# Side-chain edits to a minibinder against a DUF4232 domain-containing protein

The binder covers a stretch of β-strands and neighbouring loops on a DUF4232 domain-containing protein from Actinomycetes. This surface mixes glycines and aliphatic side chains with aromatic, polar and charged groups. The binder is a helical miniprotein of 65 residues, and the target sequence may represent a single domain.

Target sequence: MTADLQVSVTPDQGSAGHIGYLIGFTNTGQQSCSMFGYPGVSVVGGGNGTQIGQAADRHDWAHARVVVAPGATVTAGLLAVNIGDNGGPLADLCKVVDADGYRIYPPGNTAAAYVPQRNMKACSSDTHWLQVYPVTSRPLGH

Starting binder: DIDEAIEEYARRNRISSEQKAELKLLARMYGLTEEEREEFRRAGVTPDTSLLERILERMRERFSQ

Co-folded model of the target and the binder:
Amino acid sequence: MTADLQVSVTPDQGSAGHIGYLIGFTNTGQQSCSMFGYPGVSVVGGGNGTQIGQAADRHDWAHARVVVAPGATVTAGLLAVNIGDNGGPLADLCKVVDADGYRIYPPGNTAAAYVPQRNMKACSSDTHWLQVYPVTSRPLGH
Amino acid sequence: DIDEAIEEYARRNRISSEQKAELKLLARMYGLTEEEREEFRRAGVTPDTSLLERILERMRERFSQ
Repeated sequence: MTADLQVSVTPDQGSAGHIGYLIGFTNTGQQSCSMFGYPGVSVVGGGNGTQIGQAADRHDWAHARVVVAPGATVTAGLLAVNIGDNGGPLADLCKVVDADGYRIYPPGNTAAAYVPQRNMKACSSDTHWLQVYPVTSRPLGH
Repeated sequence: DIDEAIEEYARRNRISSEQKAELKLLARMYGLTEEEREEFRRAGVTPDTSLLERILERMRERFSQ
């Protein structure tokens, strides 16, 4: 299933201390598939796919099974602390380092997709700074 | 404008940065009803500190399986 999905991460809106992102899963295959629950979301760096810091926590929220027809996109929300260059609201609890992008497991999948991000920063420390929501069928911009 | 209403609601009701970002994200993913939009507009004028919790629970109920 992961091989038949295109994964995207786009910034949405946020606040001074937090940024929202939309994770999109587009079915590029020729058969419908279904998803249920949370994607796995982590950040990687070092040019070699090494995980940086803590994976996103699963925010307790409503779950629904979604069917993804060929060409359709479903989304999951990602909420990040706006760490900036110095940790933002987390201050020195967040050891900020450069990162390469997201490693994302579609719900119920053991194979990950990589989503590169230019100029990305991440917390390398044990502090949790990412939360992910379950997938939903509500289309972006529609 | 609902984005402007959410900003004013957050200011008047001292909603945290995390709560404001969560509200915007969930509104994008699940939508707000016209009634909910109007409730946020009113709460930007006359504070209603429990409104966010009530609206999040309605969203959760609408999309539960």

The binder's second helix lies along the strands, its first helix reaches target Gln13, and its fourth meets the loop around target Trp61. All structures and binding effects described here come from computation, not from experiment. Each design is made from the current lead, initially the starting binder, and compared with it; edits carry forward only when the lead changes.

## 1. Gln65Ile

The binder's terminal Gln65 rests against target Ala64. As long as Gln65Ile is included, the binder is predicted to underperform the current lead. Isoleucine touches the same alanine, so the contacts do not explain the loss.

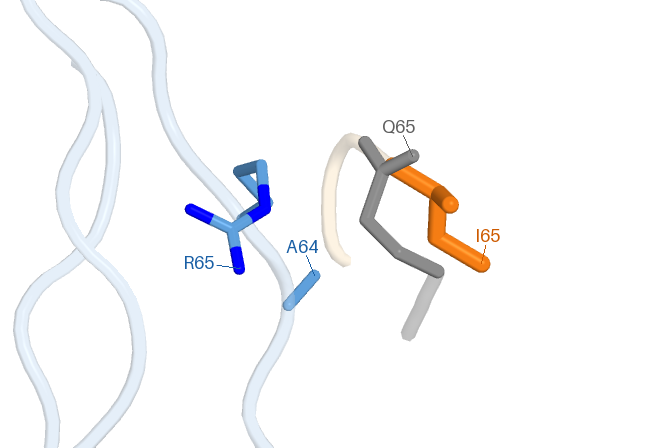
Gln65Ile near target Ala64 and Arg65, with the old binder laid onto the new pose; in close-ups the old side chain is gray, the new one orange and target residues blue. Throughout, dashed lines are the polar contacts of just the one model drawn; some don't hold up in repeat predictions, and the text doesn't count them.

## 2. Ser17Asn + Ala21Val + Gly31Glu

Binder Ser17 hydrogen-bonds to target Ser15, Gly17 and His18. Binder Ala21 sits against target Gly14 and His18, while binder Gly31 grazes target Arg138. For this binder, the combination is predicted to hinder binding severely. No reliable bound arrangement emerges. Each edit enlarges a small residue, so crowding is plausible, but none can be singled out.

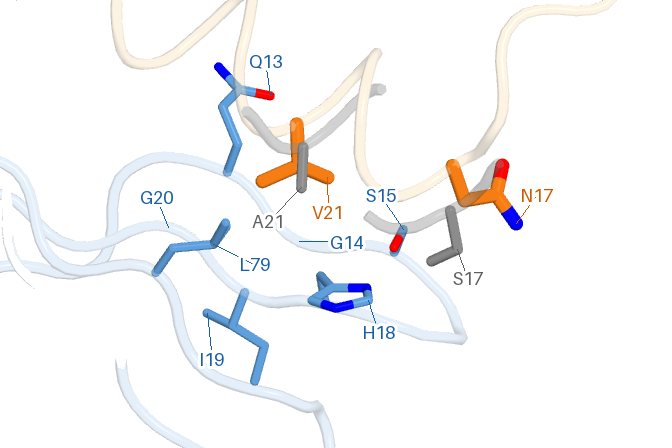
Ala21Val and Ser17Asn near target Gly14, Ser15 and His18.

## 3. Ser64Tyr

Binder Ser64, in the fourth helix, only brushes target Ala62 and His63. Where Ser64Tyr is made, the modelled affinity slips. The tyrosine lies against target Ala62, and binder Phe63 gains contact with target Ala62, His63 and Ala64. These additions leave the decline unexplained, and show that more contact need not mean a better prediction.

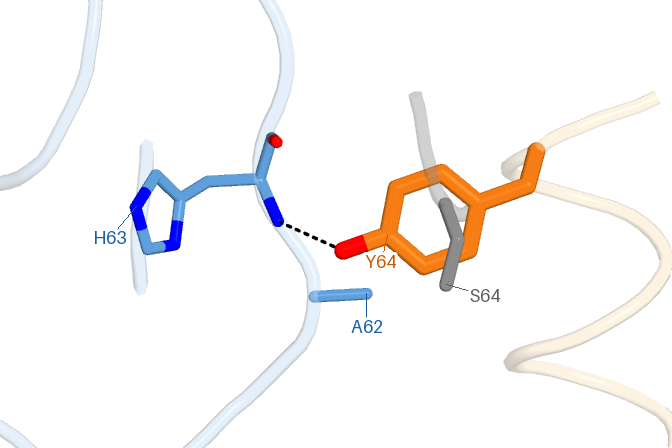
Ser64Tyr beside target Ala62 and His63.

## 4. Glu7Tyr + Glu22Tyr + Tyr30Trp

Binder Glu7 skims target Gly14, and binder Glu22 hydrogen-bonds to target His59 and Tyr133. Binder Tyr30 hydrogen-bonds to target Trp61, leans on it and Thr136, and bonds through its backbone to target Arg138. The prediction flags this design as probably far looser than the current lead. It cannot be placed on the target with confidence. Larger rings may disrupt the hydrogen bonding at binder positions 22 and 30, although the edits' separate effects are unknown.

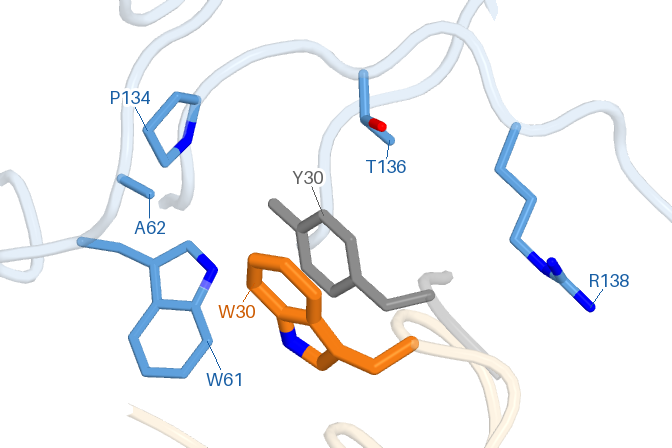
Tyr30Trp near target Trp61, Thr136 and Arg138, with the variant laid onto the earlier design's pose.

## 5. Met29Leu

Binder Met29, in the second helix, lies over target Gly77 and Tyr133. With Met29Leu, predicted binding goes up, and this design becomes the current lead. Leucine settles against target Leu22 and Thr75 instead. A branched, less flexible side chain probably suits the nonpolar surface offered by the target's leucine and threonine methyl group.

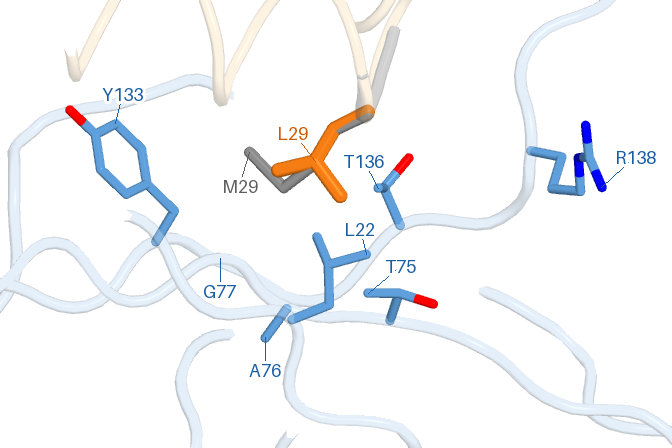
Met29Leu among target Leu22, Thr75, Gly77 and Tyr133.

## 6. Phe63Tyr

In the current lead, binder Phe63 contacts target Ala62, His63, Ala64 and Thr136. Once Phe63Tyr is made, the binder is expected to grip the target about as tightly as before, and the lead is unchanged. Tyrosine only grazes target Ala62, His63 and Ala64. Since looser packing costs nothing evident, the ring probably contributes little.

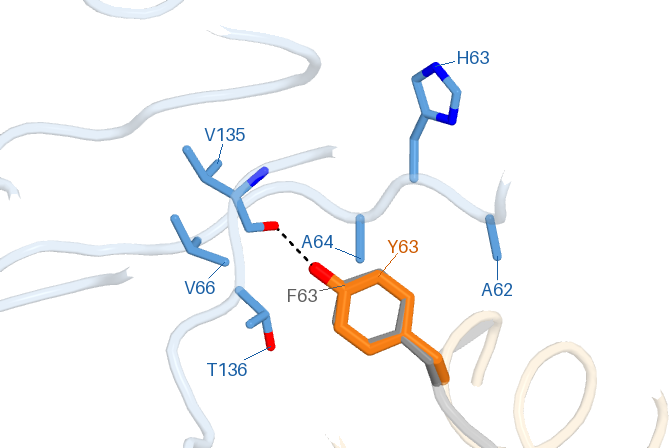
Phe63Tyr near target Ala62, His63, Ala64 and Thr136.

## 7. Ala21Gln + Met59Leu + Arg60Met

Binder Ala21 adjoins target Gly14 and His18, and binder Met59 and Arg60 both lie against target Trp61. Arg60 also forms a salt bridge with target Asp60 and a hydrogen bond to its backbone. With these edits included, the binder is predicted to underperform the current lead.

Binder Gln21 hydrogen-bonds to target Gln13 and still touches His18. Binder Leu59 and Met60 stay on target Trp61, but methionine cannot form the salt bridge. Binder Ser17 and Lys20 also lose contacts around target Ser15. Either disturbance could account for the decline.

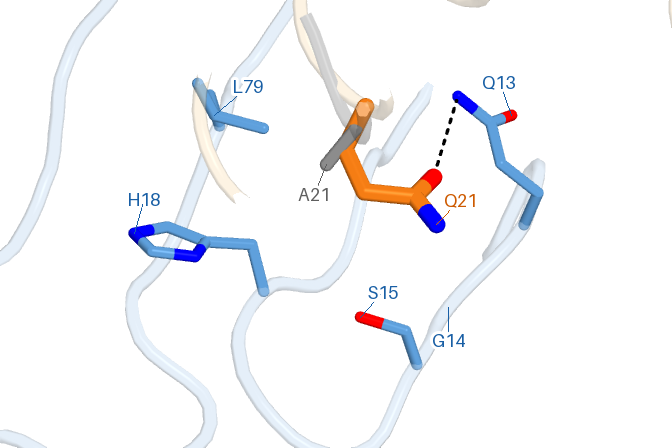
Ala21Gln near target Gln13, Gly14, Ser15 and His18.

## 8. Asp3Phe

Binder Asp3, in the first helix, hydrogen-bonds to target Gln13. For this binder, Asp3Phe is predicted to help binding, and the design becomes the current lead. Phenylalanine lies against the same glutamine. An exposed hydrogen bond competes with water, so covering the glutamine with a ring may be worth more.

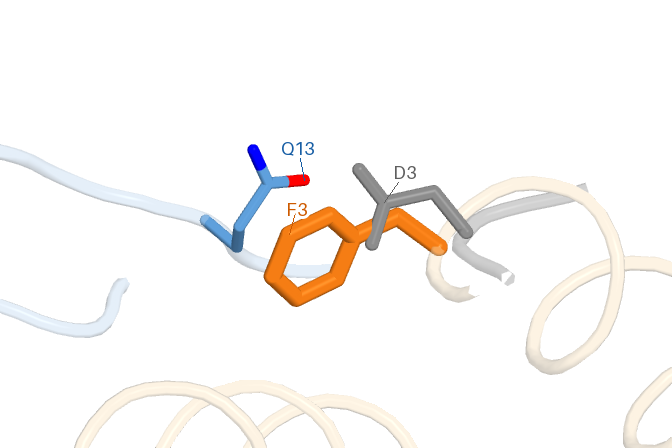
Asp3Phe beside target Gln13.

## 9. Phe63Ala

In the model of the current lead, binder Phe63 makes only glancing contact with target Ala62 and His63. Where Phe63Ala is made, computed affinity climbs, giving a new lead. Alanine tucks against target Trp61 and Ala62. Its small size may let the helix sit closer to this loop than either phenylalanine or tyrosine allows.

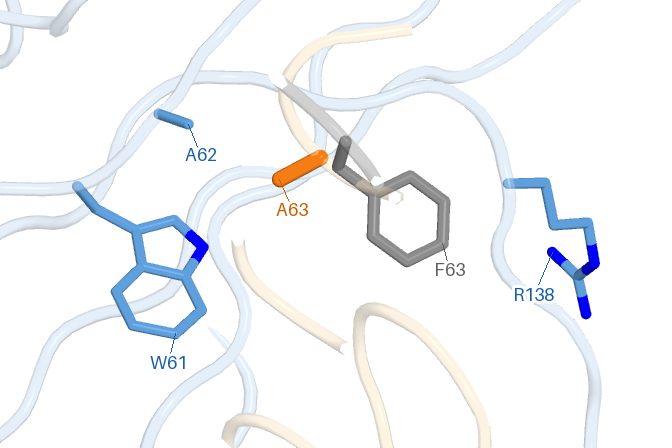
Phe63Ala near target Trp61, Ala62 and Arg138.

## 10. Ala21Ser

The methyl group of binder Ala21 sits against target Gly14 and His18. Ala21Ser is flagged by the prediction as probably looser than the current lead. Serine hydrogen-bonds to target Ser15 and the His18 backbone, but target Ser15 loses its contact with binder Lys20 and its bond to the backbone of binder Ser17. The new hydroxyl seems to compete with existing interactions. Together with the valine and glutamine designs, this suggests a site suited to a small nonpolar group.

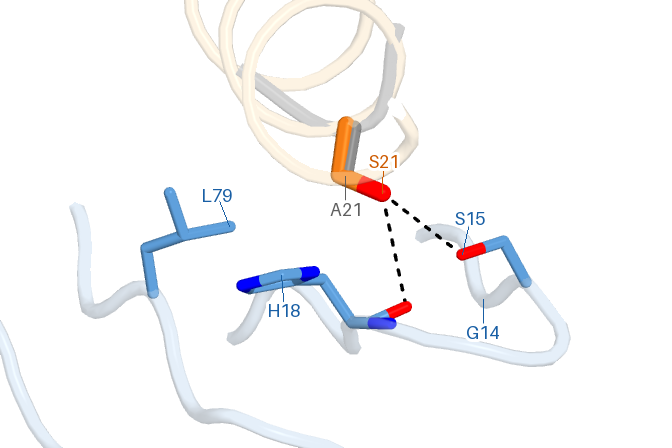
Ala21Ser near target Gly14, Ser15 and His18.

## 11. Ser17Ile

Binder Ser17 hydrogen-bonds to target Ser15 and the backbone of target Gly17. What happens to predicted binding with Ser17Ile is that it goes down. Isoleucine merely rests on target Gly17. Binder Lys20, Ala21 and Lys24 lose contacts with target Gly14 and Ser15, although binder Leu25 gains target Leu79. A small hydroxyl-bearing residue probably holds this end of the helix in place, which also fits the earlier design containing asparagine.

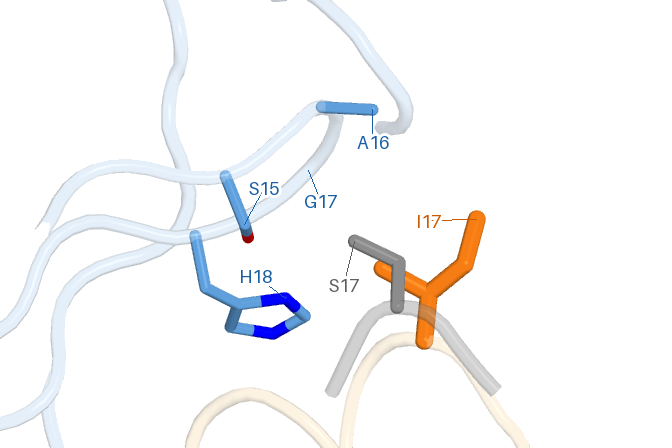
Ser17Ile beside target Ser15, Ala16, Gly17 and His18.

## 12. Leu29Ile

Binder Leu29 now touches target Thr75, Gly77 and Thr136. Once Leu29Ile is made, the modelled grip is about as tight as that of the current lead, which keeps its leucine. Isoleucine contacts target Leu22 and Thr75, while binder Leu25 gains target Gly20. The site appears to accept either branched isomer.

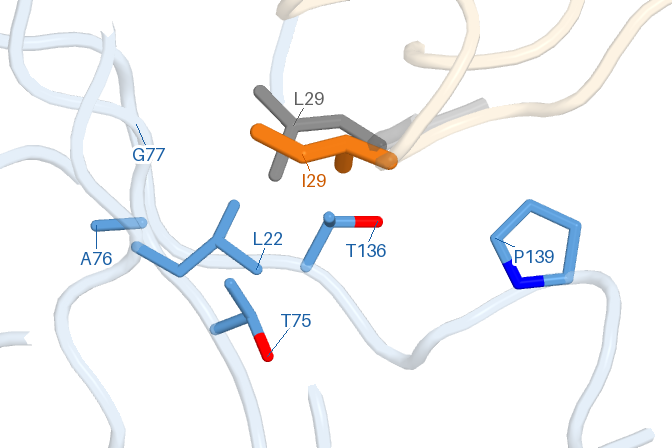
Leu29Ile among target Leu22, Thr75, Gly77 and Thr136.

## 13. Leu25Tyr

Binder Leu25, midway along the second helix, covers target Gly77 and Tyr133. As long as Leu25Tyr is included, the binder is expected to fall far short of the current lead. The model finds no dependable binding geometry. Target Gly77 has no side chain and leaves a shallow space that leucine presumably fills; a longer, rigid ring with a polar tip may not fit.

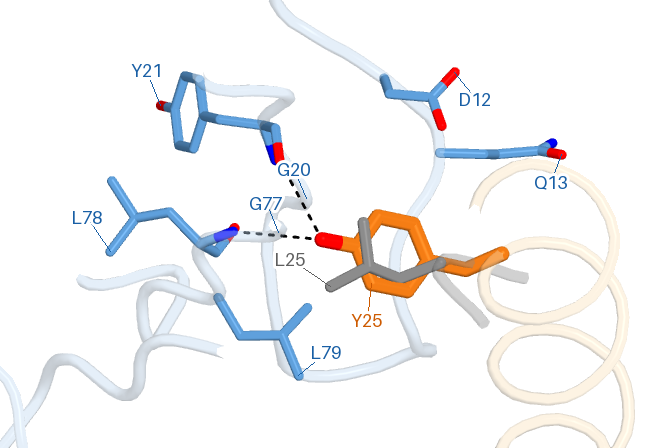
Leu25Tyr near target Gly20, Gly77 and Leu79.

## 14. Phe3Tyr + Tyr30Asn + Arg60His

Binder Phe3 rests on target Gln13. Binder Tyr30 hydrogen-bonds to target Trp61 and lies against it and Thr136, while binder Arg60 pairs with target Asp60 and touches Trp61. For this binder, these edits are predicted to hinder binding greatly. The bound position becomes uncertain. Asparagine lacks tyrosine's ring, and histidine is shorter than arginine and usually neutral, so the hold around target Trp61 may weaken, though no edit is isolated.

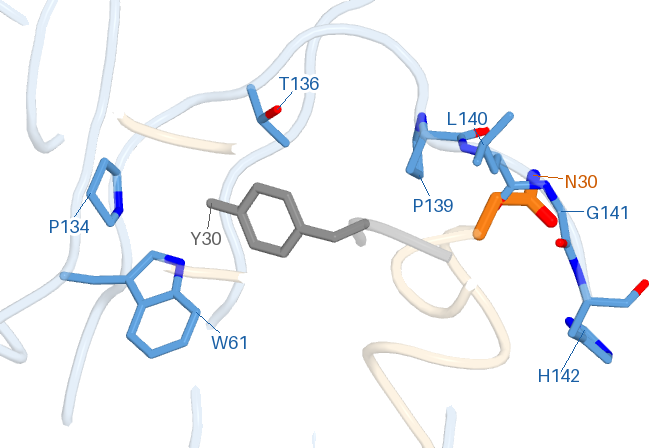
Tyr30Asn near target Trp61, Pro134 and Thr136, with the variant laid onto the earlier design's pose.

## 15. Gly31Met

Binder Gly31, in the loop after the second helix, lightly brushes target Pro139 and Leu140. Where Gly31Met is made, predicted affinity drops steeply. Methionine contacts target Leu140, but binder Arg60 loses its salt bridge and hydrogen bond to target Asp60. Glycine may permit a turn that other residues strain, with effects that spread across the interface. The earlier glutamate design is consistent with this.

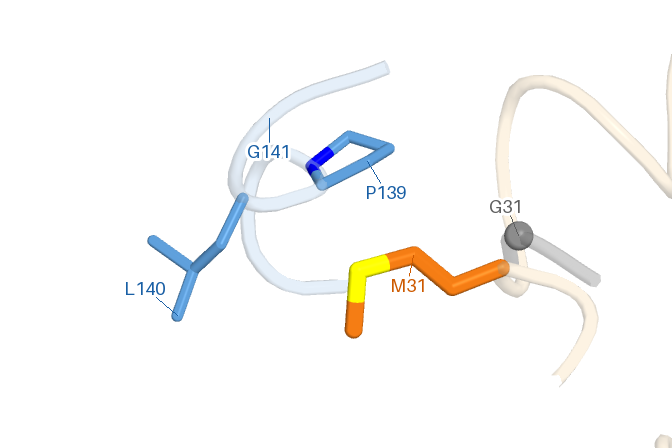
Gly31Met beside target Pro139, Leu140 and Gly141.

## 16. Lys24Arg

Binder Lys24 lies along target Gln13 and hydrogen-bonds to the backbone of target Gly14. The prediction marks Lys24Arg as probably looser than the current lead. Arginine bonds to target Gln13 instead, while binder Phe3 loses that glutamine and binder Leu29 loses target Thr136. The charge is unchanged, so the broader guanidinium group may be the difficulty, perhaps displacing the phenylalanine.

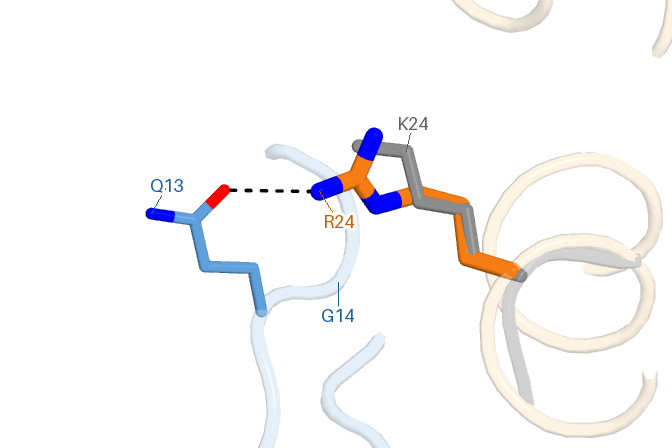
Lys24Arg beside target Gln13 and Gly14.

## 17. Glu7Asp + Leu25Lys + Arg28Gln

Binder Glu7 grazes target Gly14, and binder Leu25 covers target Gly77 and Tyr133. Binder Arg28 lies against target Leu22 and forms a salt bridge with target Asp12. With these edits, computed binding goes down sharply. No trustworthy complex is obtained. Lysine brings charge to a site that seems to favor a compact nonpolar group, and glutamine cannot sustain the salt bridge; either or both may be responsible.

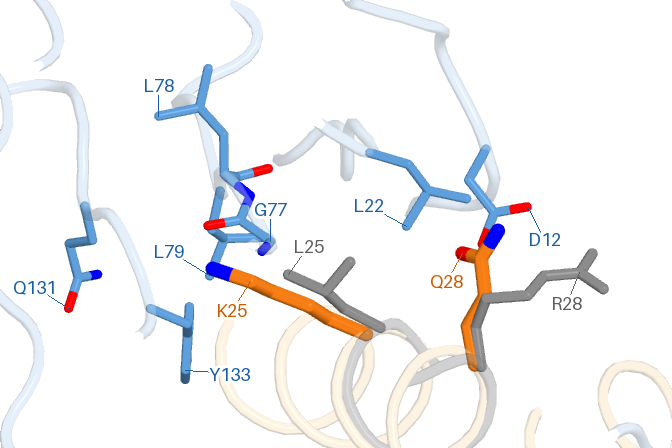
Leu25Lys and Arg28Gln near target Asp12, Leu22, Gly77 and Tyr133, with the variant laid onto the earlier design's pose.

## 18. Ala5Leu + Leu51Val + Leu56Lys

Binder Ala5 and Leu51 have no persistent target contact, and binder Leu56 only skims target Trp61. Once these edits are made, the binder is predicted to grip the target more tightly, and it becomes the current lead.

Binder Leu5 and Val51 remain clear of the target, while binder Lys56 lies against target Trp61. Binder Arg62 gains contact with target Arg138, and binder Ala63 leaves target Trp61. Lysine's long chain and charge can suit an indole ring, but the other edits may act through the binder's fold, so the credit belongs to the set.

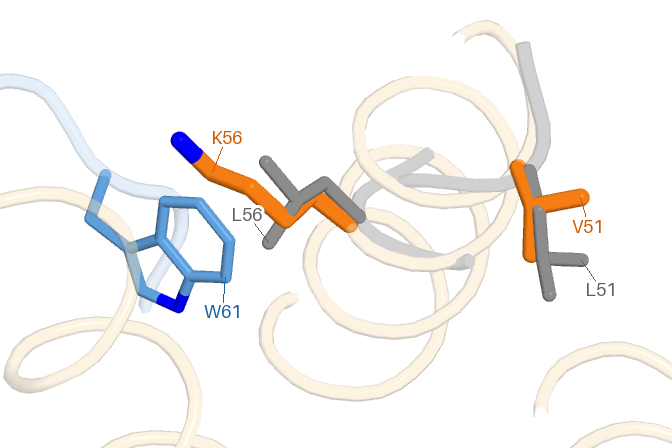
Leu56Lys and Leu51Val, shown with target Trp61.

## The final design and what the target asks of a binder

The best design overall carries Asp3Phe + Ala5Leu + Met29Leu + Leu51Val + Leu56Lys + Phe63Ala. It is predicted to bind far better than the starting binder, with a confidently modelled interface.

Final binder: DIFELIEEYARRNRISSEQKAELKLLARLYGLTEEEREEFRRAGVTPDTSVLERIKERMRERASQ

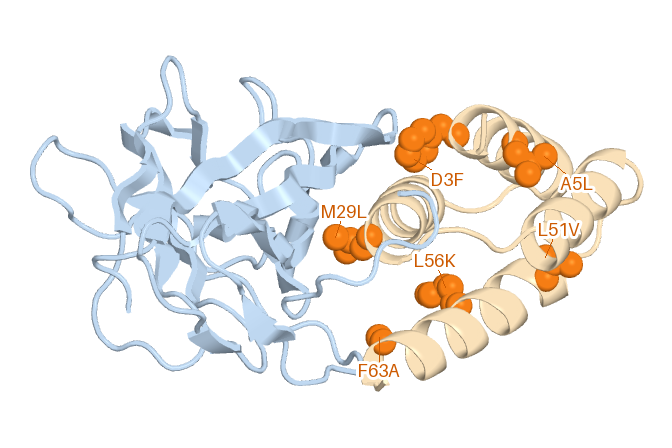
The final complex, with the target pale blue, the binder pale orange and side chains that differ from the start as orange spheres.

The predictions favor a second helix that fits closely along the target's strands. Binder position 17 suits serine for hydrogen bonding around target Ser15, position 21 alanine against target Gly14 and His18, and position 24 lysine reaching the target Gly14 backbone. Leucine at binder position 25 covers target Gly77 and Tyr133, and leucine or isoleucine at 29 meets target Thr75. Glycine is preferred in the following turn, and phenylalanine at binder position 3 suits target Gln13.

Around target Trp61, the favored binder presents Leu26, Tyr30, Lys56, Met59 and Arg60, with a small Ala63 nearby. It also keeps polar pairings: binder Glu18 with target Gln131, binder Glu22 with target His59 and Tyr133, binder Arg28 with target Asp12, and binder Arg60 with target Asp60. Apart from Ala63, these residues were changed only in groups or not at all, so their individual importance is less certain.

The predictions disfavor added bulk at binder positions 17, 25 and 31, a hydroxyl at 21, arginine at 24, and the large hydrophobic replacements tried at 64 and 65. On this surface, a new contact tends not to pay when it displaces established ones.